User: The target is diphthamide biosynthesis protein 3 from Cellia, and the binder is a nanobody. Where do they meet?

Target sequence: MSVYHDEVEIEDFEYDEEEEMYYYPCPCGDRFQISREELIAGEEVATCPSCSLIVKVIYDPEAFAAEQDETEAVAGKATDQLEKN

Starting nanobody: QWQLVESGGGLVQAGGSLRLSCTASGFTIRNYHTGWYRQTAGNEREWVAFIYSGGSTHYADSVKGRFTISRDNAKNTVYLQMNSLKPEDTAVYYCATRSPGATAEDGYWGQGTPVTVSS

The predicted pose of the binder on its target:
């Protein structure tokens, strides 16, 4: 649990918009994963569903959460513009 | 058109060494994550060594200090140098590549190269 396989910048993860999940390859053949919601909440441990390896996610939780709120607000405003038309 | 070809397997005495090669054609291997895996009859495939596209390397505990994974981008090849071989290293060795967001199941696999370590 306390020994990380690696420490990885969040920018190196691949994001899946449908699942709202960040992925990074695990040597076992599966992927380390951490959700967008977990990152916003300040979680920094990505786990592999198939093995016990873990990765420390390198990011600034407060900056990440603020940036995500700004992105959501812009997307919501764009949707409202289309609907008001 | 995308191919991975493993080579370098064979029969070796315990304590000996082998170097496996995994050569890619049709794509540039440094853009992908590459791993070596091994399998014995009736068992699940196990991870042995892994090199991320960015160059960082990792090893299963059972091979740390004995095996070294490396990449030669000019030859489009990933190697596994296996030293101090033990009978329990006997297996078919596979290399596999995958894109950054994929699992090994969705990646490309070689046909395997058998390694036998006699006592």
């Amino acid at each position: 649990m306390s020994v990380y396989h690696d420490e990885v910048e969040i920018e190196d993860f691949e994001y899946d918009e449908e699942e709202e999940m960040y992925y990074y390859p695990c040597p076992c053949g599966d992927r380390f994963q951490i959700s967008r919601e977990e990152l916003i909440a300040g979680e920094e441990v990505a786990t592999c569903p198939s093995c016990s390896l873990i990765v420390k996610v390198i990011y600034d939780p407060e900056a990440f959460a603020a940036e995500q709120d700004e992105t959501e607000a812009v997307a919501g405003k764009a949707t409202d513009q289309l609907e008001k038309n | 058109q995308w191919q991975l070809v493993e080579s370098g397997g064979g029969l070796v005495q315990a304590g000996g060494s082998l170097r496996l090669s995994c050569t890619a054609s049709g794509f540039t291997i440094r853009n992908y994550h590459t791993g070596w895996y091994r399998q014995t009859a009736g068992n699940e495939r196990e991870w042995v060594a892994f090199i991320y596209s960015g160059g960082s390397t990792h090893y299963a505990d059972s091979v740390k200090g004995r095996f070294t994974i490396s990449r030669d981008n000019a030859k489009n090849t990933v190697y596994l140098q296996m030293n101090s071989l033990k009978p329990e290293d006997t297996a078919v060795y596979y290399c596999a590549t995958r894109s950054p967001g994929a699992t090994a199941e969705d990646g490309y696999w070689g046909q395997g190269t058998p390694v036998t370590v006699s006592s």

Advisor: The site centres on target residues Y23 to F32, with H5, D6 and E14 alongside. All structures and binding outcomes here are computed predictions, not measurements. Numbering runs sequentially along each chain, without an antibody scheme.

The nanobody's Y37, W47 and F50 surround target P27, and its H33 rests against target P25. CDR2 reaches target H5, D6, Y24 and P25, while CDR3 meets target C26 and G29 to R31.

User: What happens with Y52F in CDR2 and R98Q, T103R and A104M in CDR3?

Advisor: The variant ranks worse than the start and has no reliable placement. Y52F removes the hydroxyl from a tyrosine that hydrogen-bonds to target H5 and the P25 backbone, and T103R puts a positive charge near target R31. Either could hurt, but this step isolates neither.

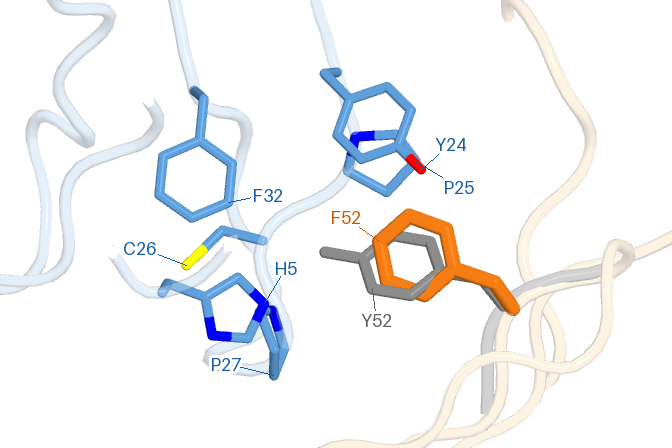
Y52F laid onto the earlier pose, with the old side chain gray, the new one orange, and target residues including H5, Y24 and P25 blue. Only one of the repeated predictions is pictured each time, with dashes for its possible hydrogen bonds; the text follows the consensus of the predictions, so the two can differ.

User: And F50I, Y52L, R98I and T103L?

Advisor: This also ranks worse, with an uncertain pose. Aliphatic side chains replace the rings lying against target P27, Y24 and P25, as well as the CDR3 residues meeting target G29 to R31. Hydrophobicity alone may be a poor substitute for their shapes and hydrogen bonds.

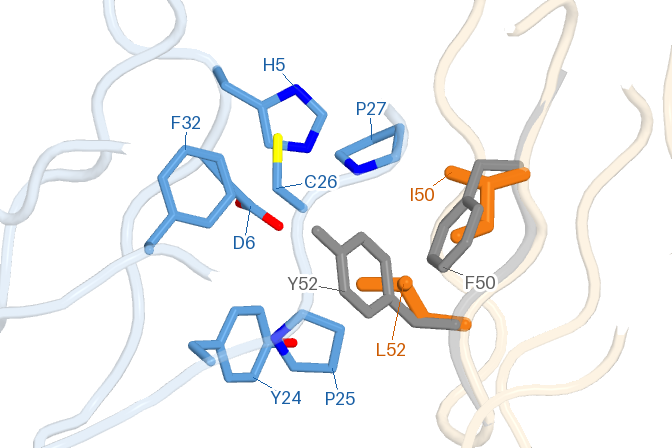
Y52L and F50I laid onto the earlier pose, near target H5, Y24, P25 and P27.

User: What about S56P in CDR2 with A104I?

Advisor: It ranks worse, so the start remains the current lead. Originally, binder S56 grazes target D6, and binder A104 makes a backbone hydrogen bond with target G29. The variant cannot be placed confidently; proline may strain CDR2, or isoleucine may crowd that close backbone pairing.

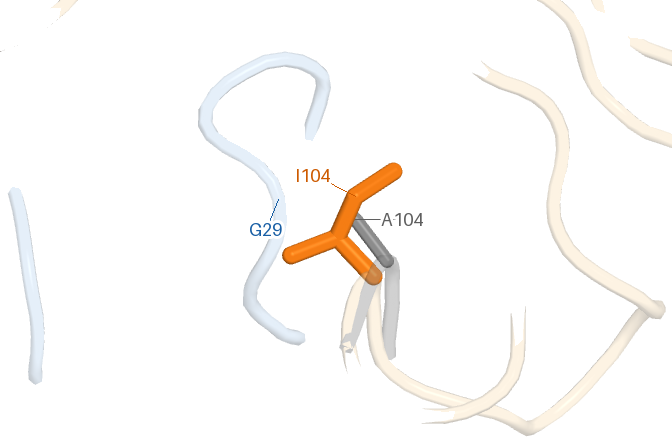
A104I beside target G29.

User: How do T57I in CDR2 and R98L, S99G and A102S in CDR3 fare?

Advisor: They rank far better, and all carry into the current lead. Binder R98's hydrogen bonds to the backbone of target C26, G29 and D30 disappear, and the new L98, G99 and S102 only brush the target around P25. Position 57 makes no lasting contact either way. Binder H58 gains a hydrogen bond to the target H5 backbone, while binder Y52 loses its packing against target P25.

These contacts do not readily explain the gain. Perhaps CDR3 settles more easily with a flexible glycine and no arginine charge to bury, but no single mutation can be credited.

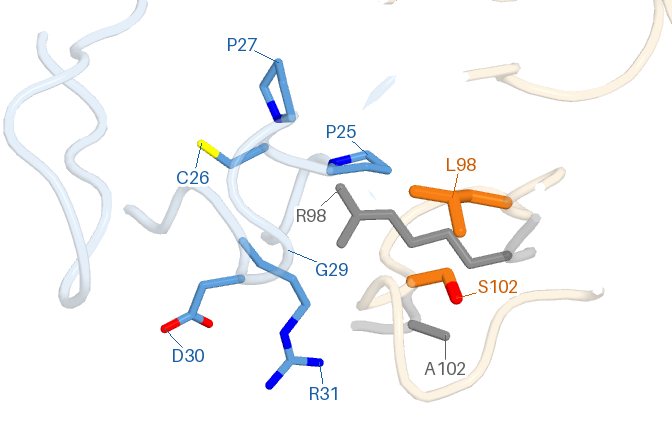
R98L and A102S near target P25, C26, G29, D30 and R31.

User: What does S102Y do alone?

Advisor: It ranks worse than the current lead. Serine lightly touches target P25, D30 and R31, whereas tyrosine skims only R31. Binder Y52 and L98 gain packing against target P25, but the larger ring apparently finds no useful surface itself.

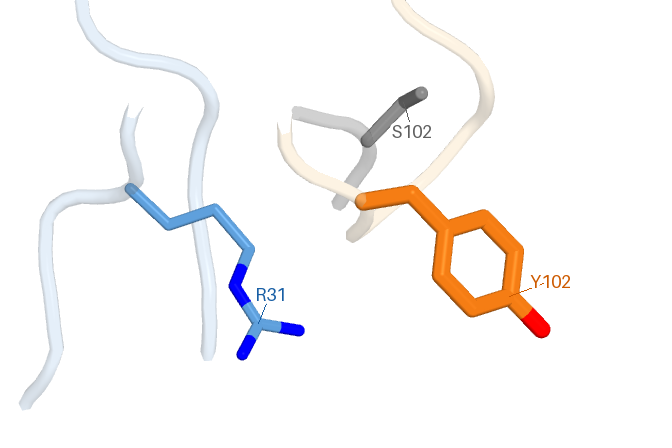
S102Y beside target R31.

User: And F50L in CDR2 with P100E in CDR3?

Advisor: That pair ranks far worse, with no dependable pose. It removes the ring against target P27 and replaces a rigid proline near target E14 with a like charge. Poorer packing, repulsion or a looser loop could each contribute.

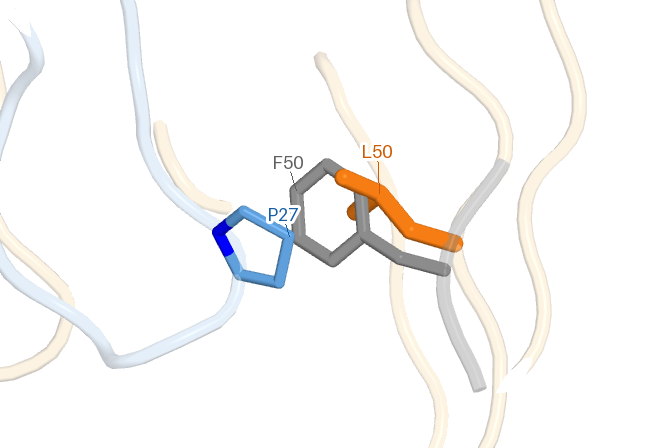
F50L beside target P27.

User: What comes of the nanobody mutations R30S in CDR1 and G54S in CDR2?

Advisor: The design ranks better and becomes the current lead. Neither position holds a consistent target contact before or after, so the contacts leave this unexplained. An indirect effect on loop shape is possible.

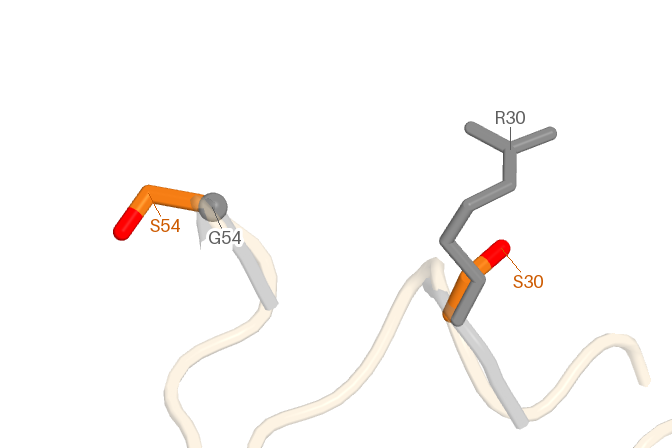
R30S and G54S, with no target residue near enough to draw.

User: How about H58N, P100N, G101W and T103H?

Advisor: The result ranks far worse, and its placement is unresolved. In the current lead, H58 lies against and hydrogen-bonds to target H5 and D6, G101 bonds through its backbone to target R31, and T103 leans on that arginine. Changing both patches at once obscures the cause.

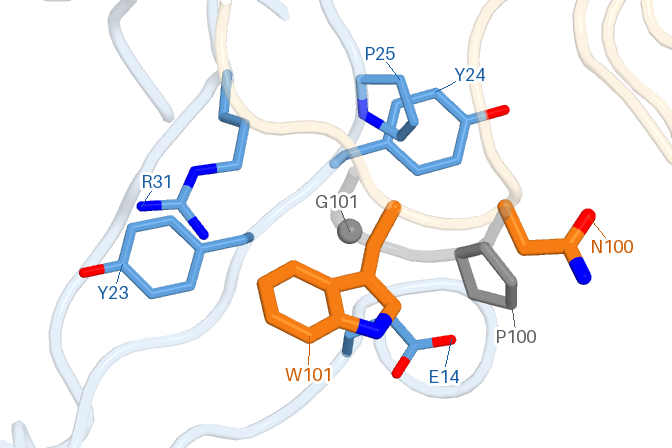
G101W and P100N near target E14, Y23, P25 and R31.

User: What if the step is P100K with G101H?

Advisor: It ranks far worse. The lysine only brushes target E11, D12 and P25. The histidine packs against and hydrogen-bonds to target E14, but the backbone bond to target R31 is lost, as is binder H33's packing with target Y24. The new contacts may come at the expense of the original fit.

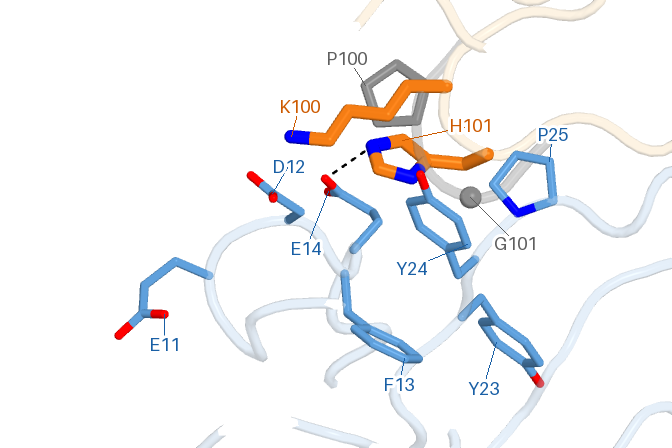
G101H and P100K near target E11, D12, E14 and P25.

User: And G99D with G101Y?

Advisor: Far worse is how this pair ranks too, and no clear pose emerges. Binder G99 sits lightly against target P25, and binder G101 bonds to target R31. Glycine allows tight approaches and unusual backbone angles, which this loop may need.

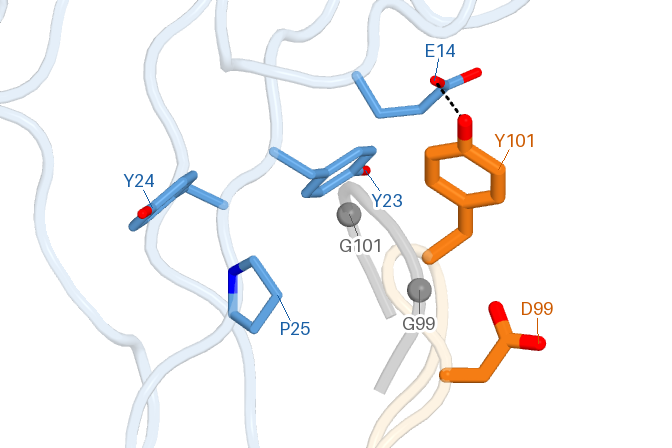
G101Y and G99D near target E14, Y23, Y24 and P25.

User: What about G101F by itself?

Advisor: Even alone, it ranks far worse. The backbone bond to target R31 survives and the ring meets target E14. Binder Y52 and T103 gain packing with target P25 and D30 respectively, but binder H33 again loses target Y24. Bulk at 101 plausibly shifts how the nanobody sits, consistent with the other substitutions there.

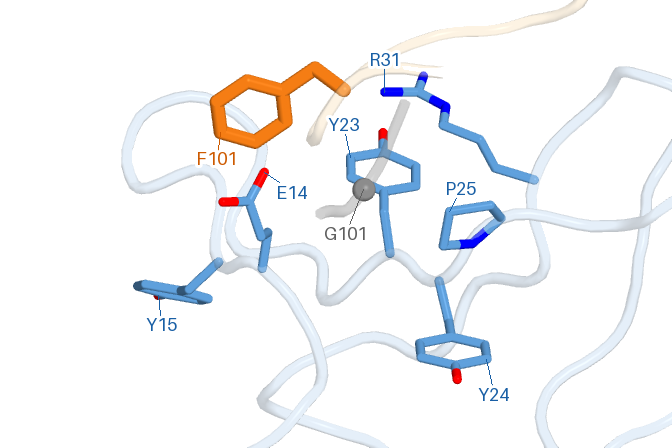
G101F near target E14, Y24, P25 and R31.

User: How does T103Y fare?

Advisor: This mutation ranks better and joins the current lead. Threonine rests against target R31 alone, while tyrosine covers both D30 and R31 and hydrogen-bonds to R31. A broad ring with a polar tip seems well suited to this charged patch.

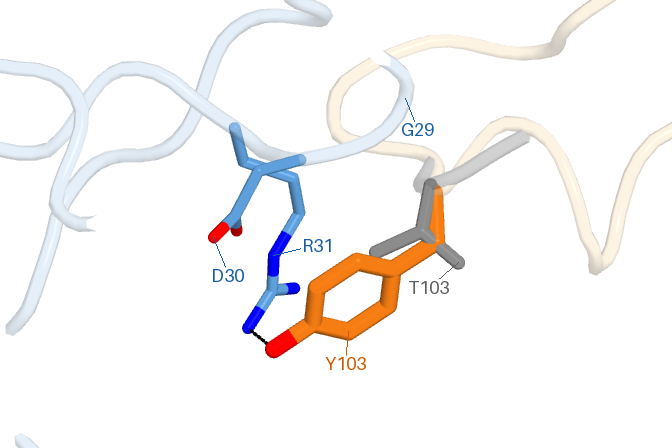
T103Y beside target G29, D30 and R31.

User: What happens with F50Y, Y52W, S56Y and G101D?

Advisor: Together they rank far worse, without a trustworthy pose. The CDR2 mutations enlarge residues already engaged with the target, including binder S56, which now hydrogen-bonds to target D6. Crowding is plausible, though losing the glycine at 101 could matter as much.

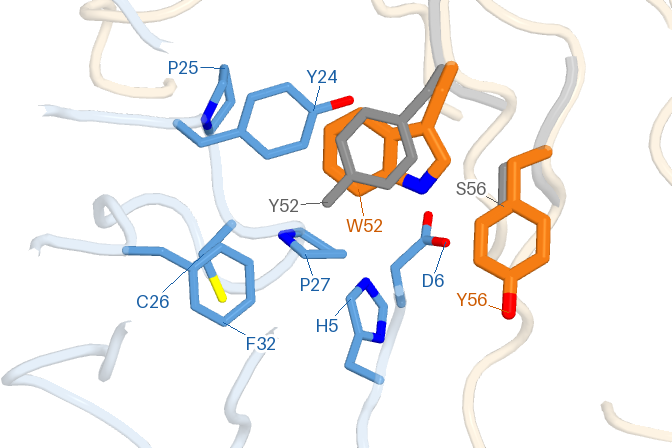
Y52W and S56Y laid onto the earlier pose, near target H5, D6, Y24 and P25.

User: And Y103F?

Advisor: It ranks far worse than the current lead. Phenylalanine still lies against target D30 and R31, but the hydrogen bond to R31 is gone. Since only the hydroxyl differs, that polar contact probably accounts for much of tyrosine's advantage.

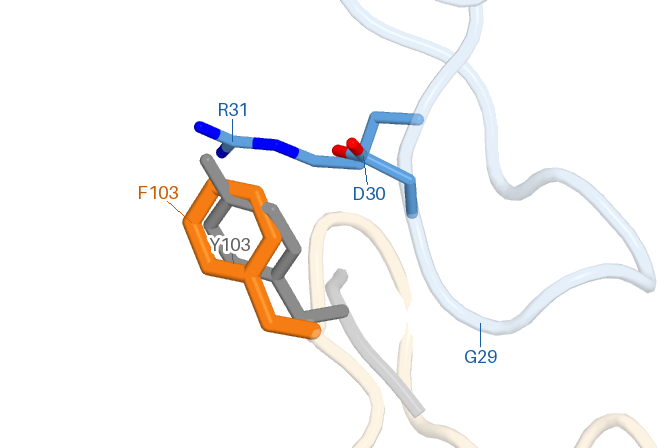
Y103F beside target G29, D30 and R31.

User: What does H33F do in CDR1?

Advisor: The variant ranks far worse. Histidine contacts target Y24 and P25, but phenylalanine keeps only P25, and framework W47 loses its contact with target C28. The smaller, polar ring appears to seat this face of the nanobody better.

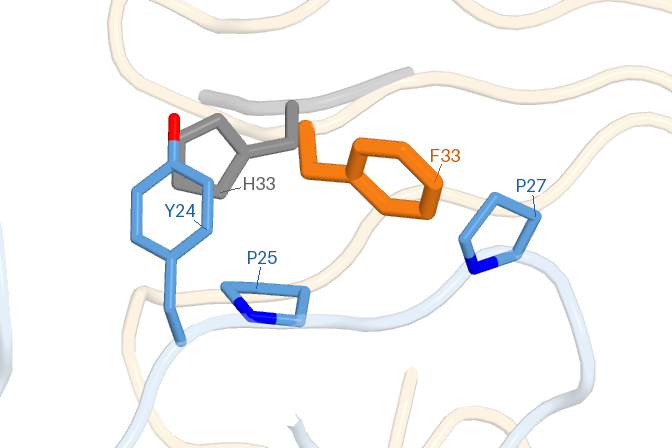
H33F near target Y24, P25 and P27.

User: How about L98M, G101M, S102I and Y103W?

Advisor: This step ranks far worse, leaving the pose uncertain. It enlarges several CDR3 residues near target P25, D30 and R31, including both that hydrogen-bond to R31. The loop may no longer fit, though the individual effects cannot be separated.

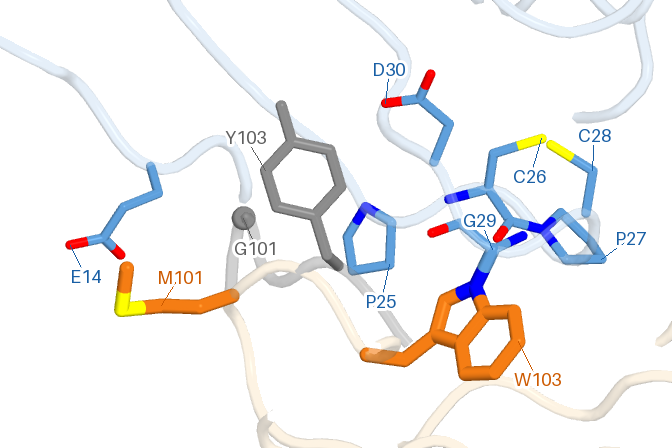
Y103W and G101M near target E14, P25, G29 and D30.

User: And S102N with Y103W?

Advisor: The pair ranks far worse. Asparagine only grazes target R31, and tryptophan lies against target P25 and G29 instead of D30 and R31. Binder G101 loses its bond to target R31, and binder A104 loses both its bond and its packing with target G29. This suggests CDR3 is displaced, possibly by the larger ring.

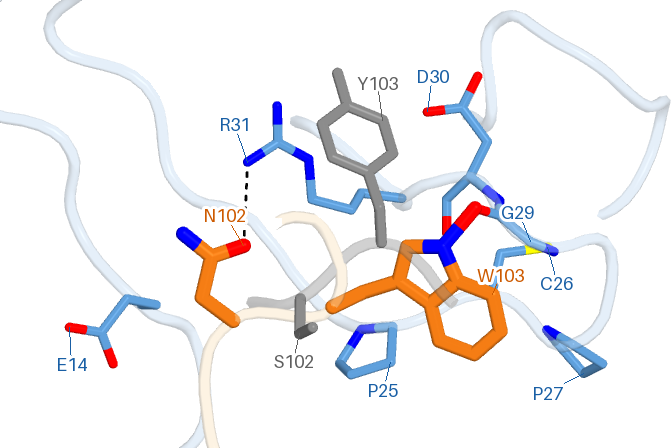
Y103W and S102N near target P25, G29, D30 and R31.

User: What comes of F50I with Y52H?

Advisor: It ranks far worse, with no convincing placement. Isoleucine removes the flat ring against target P27, and histidine may be too short to reproduce tyrosine's hydrogen bonds to target H5 and P25. Either mutation could be responsible.

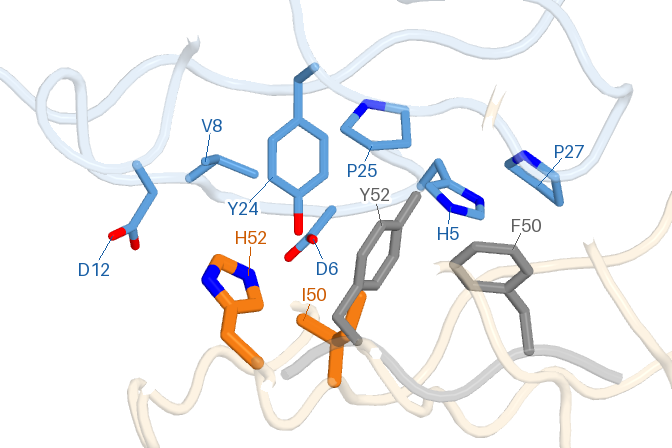
Y52H and F50I near target H5, Y24, P25 and P27.

User: Which design ranks best overall?

Advisor: The one carrying R30S, G54S, T57I, R98L, S99G, A102S and T103Y. It ranks far better than the start, and its interface is predicted with moderate confidence.

Final nanobody: QWQLVESGGGLVQAGGSLRLSCTASGFTISNYHTGWYRQTAGNEREWVAFIYSSGSIHYADSVKGRFTISRDNAKNTVYLQMNSLKPEDTAVYYCATLGPGSYAEDGYWGQGTPVTVSS

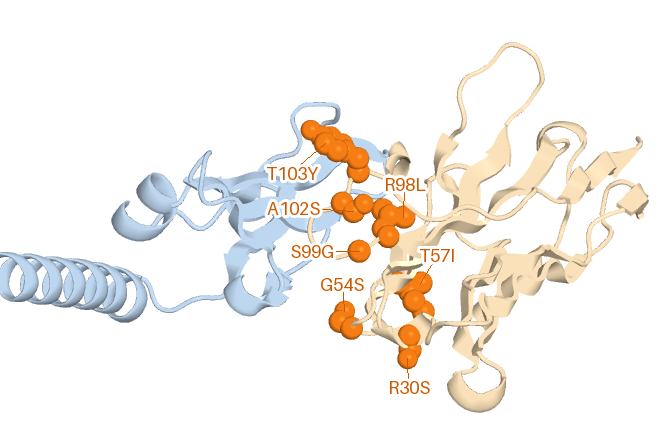
The whole final complex, with the target pale blue, the binder pale orange and side chains that differ from the start as orange spheres.

User: What does this target want from a binder?

Advisor: The predictions favor an aromatic cradle around target P27, formed by binder Y37, W47 and F50, with histidine at 33 against target Y24 and P25. Binder Y52, S56 and H58 supply hydrogen bonds to the target's H5 and D6 patch. Of these positions only 33 is changed alone, so the other preferences are less certain.

In CDR3, they favor glycine at 101 and alanine at 104, whose backbones bond to target R31 and G29, and tyrosine at 103, whose ring and hydroxyl both engage target R31. Binder L98, G99 and S102 are favored as a group with I57.

The predictions argue against bulk at binder positions 101 and 102, phenylalanine at 33 or 103, and combinations that replace F50 or Y52. Extra contacts toward target E14 do not appear to repay disturbing the fit along target Y24 to R31.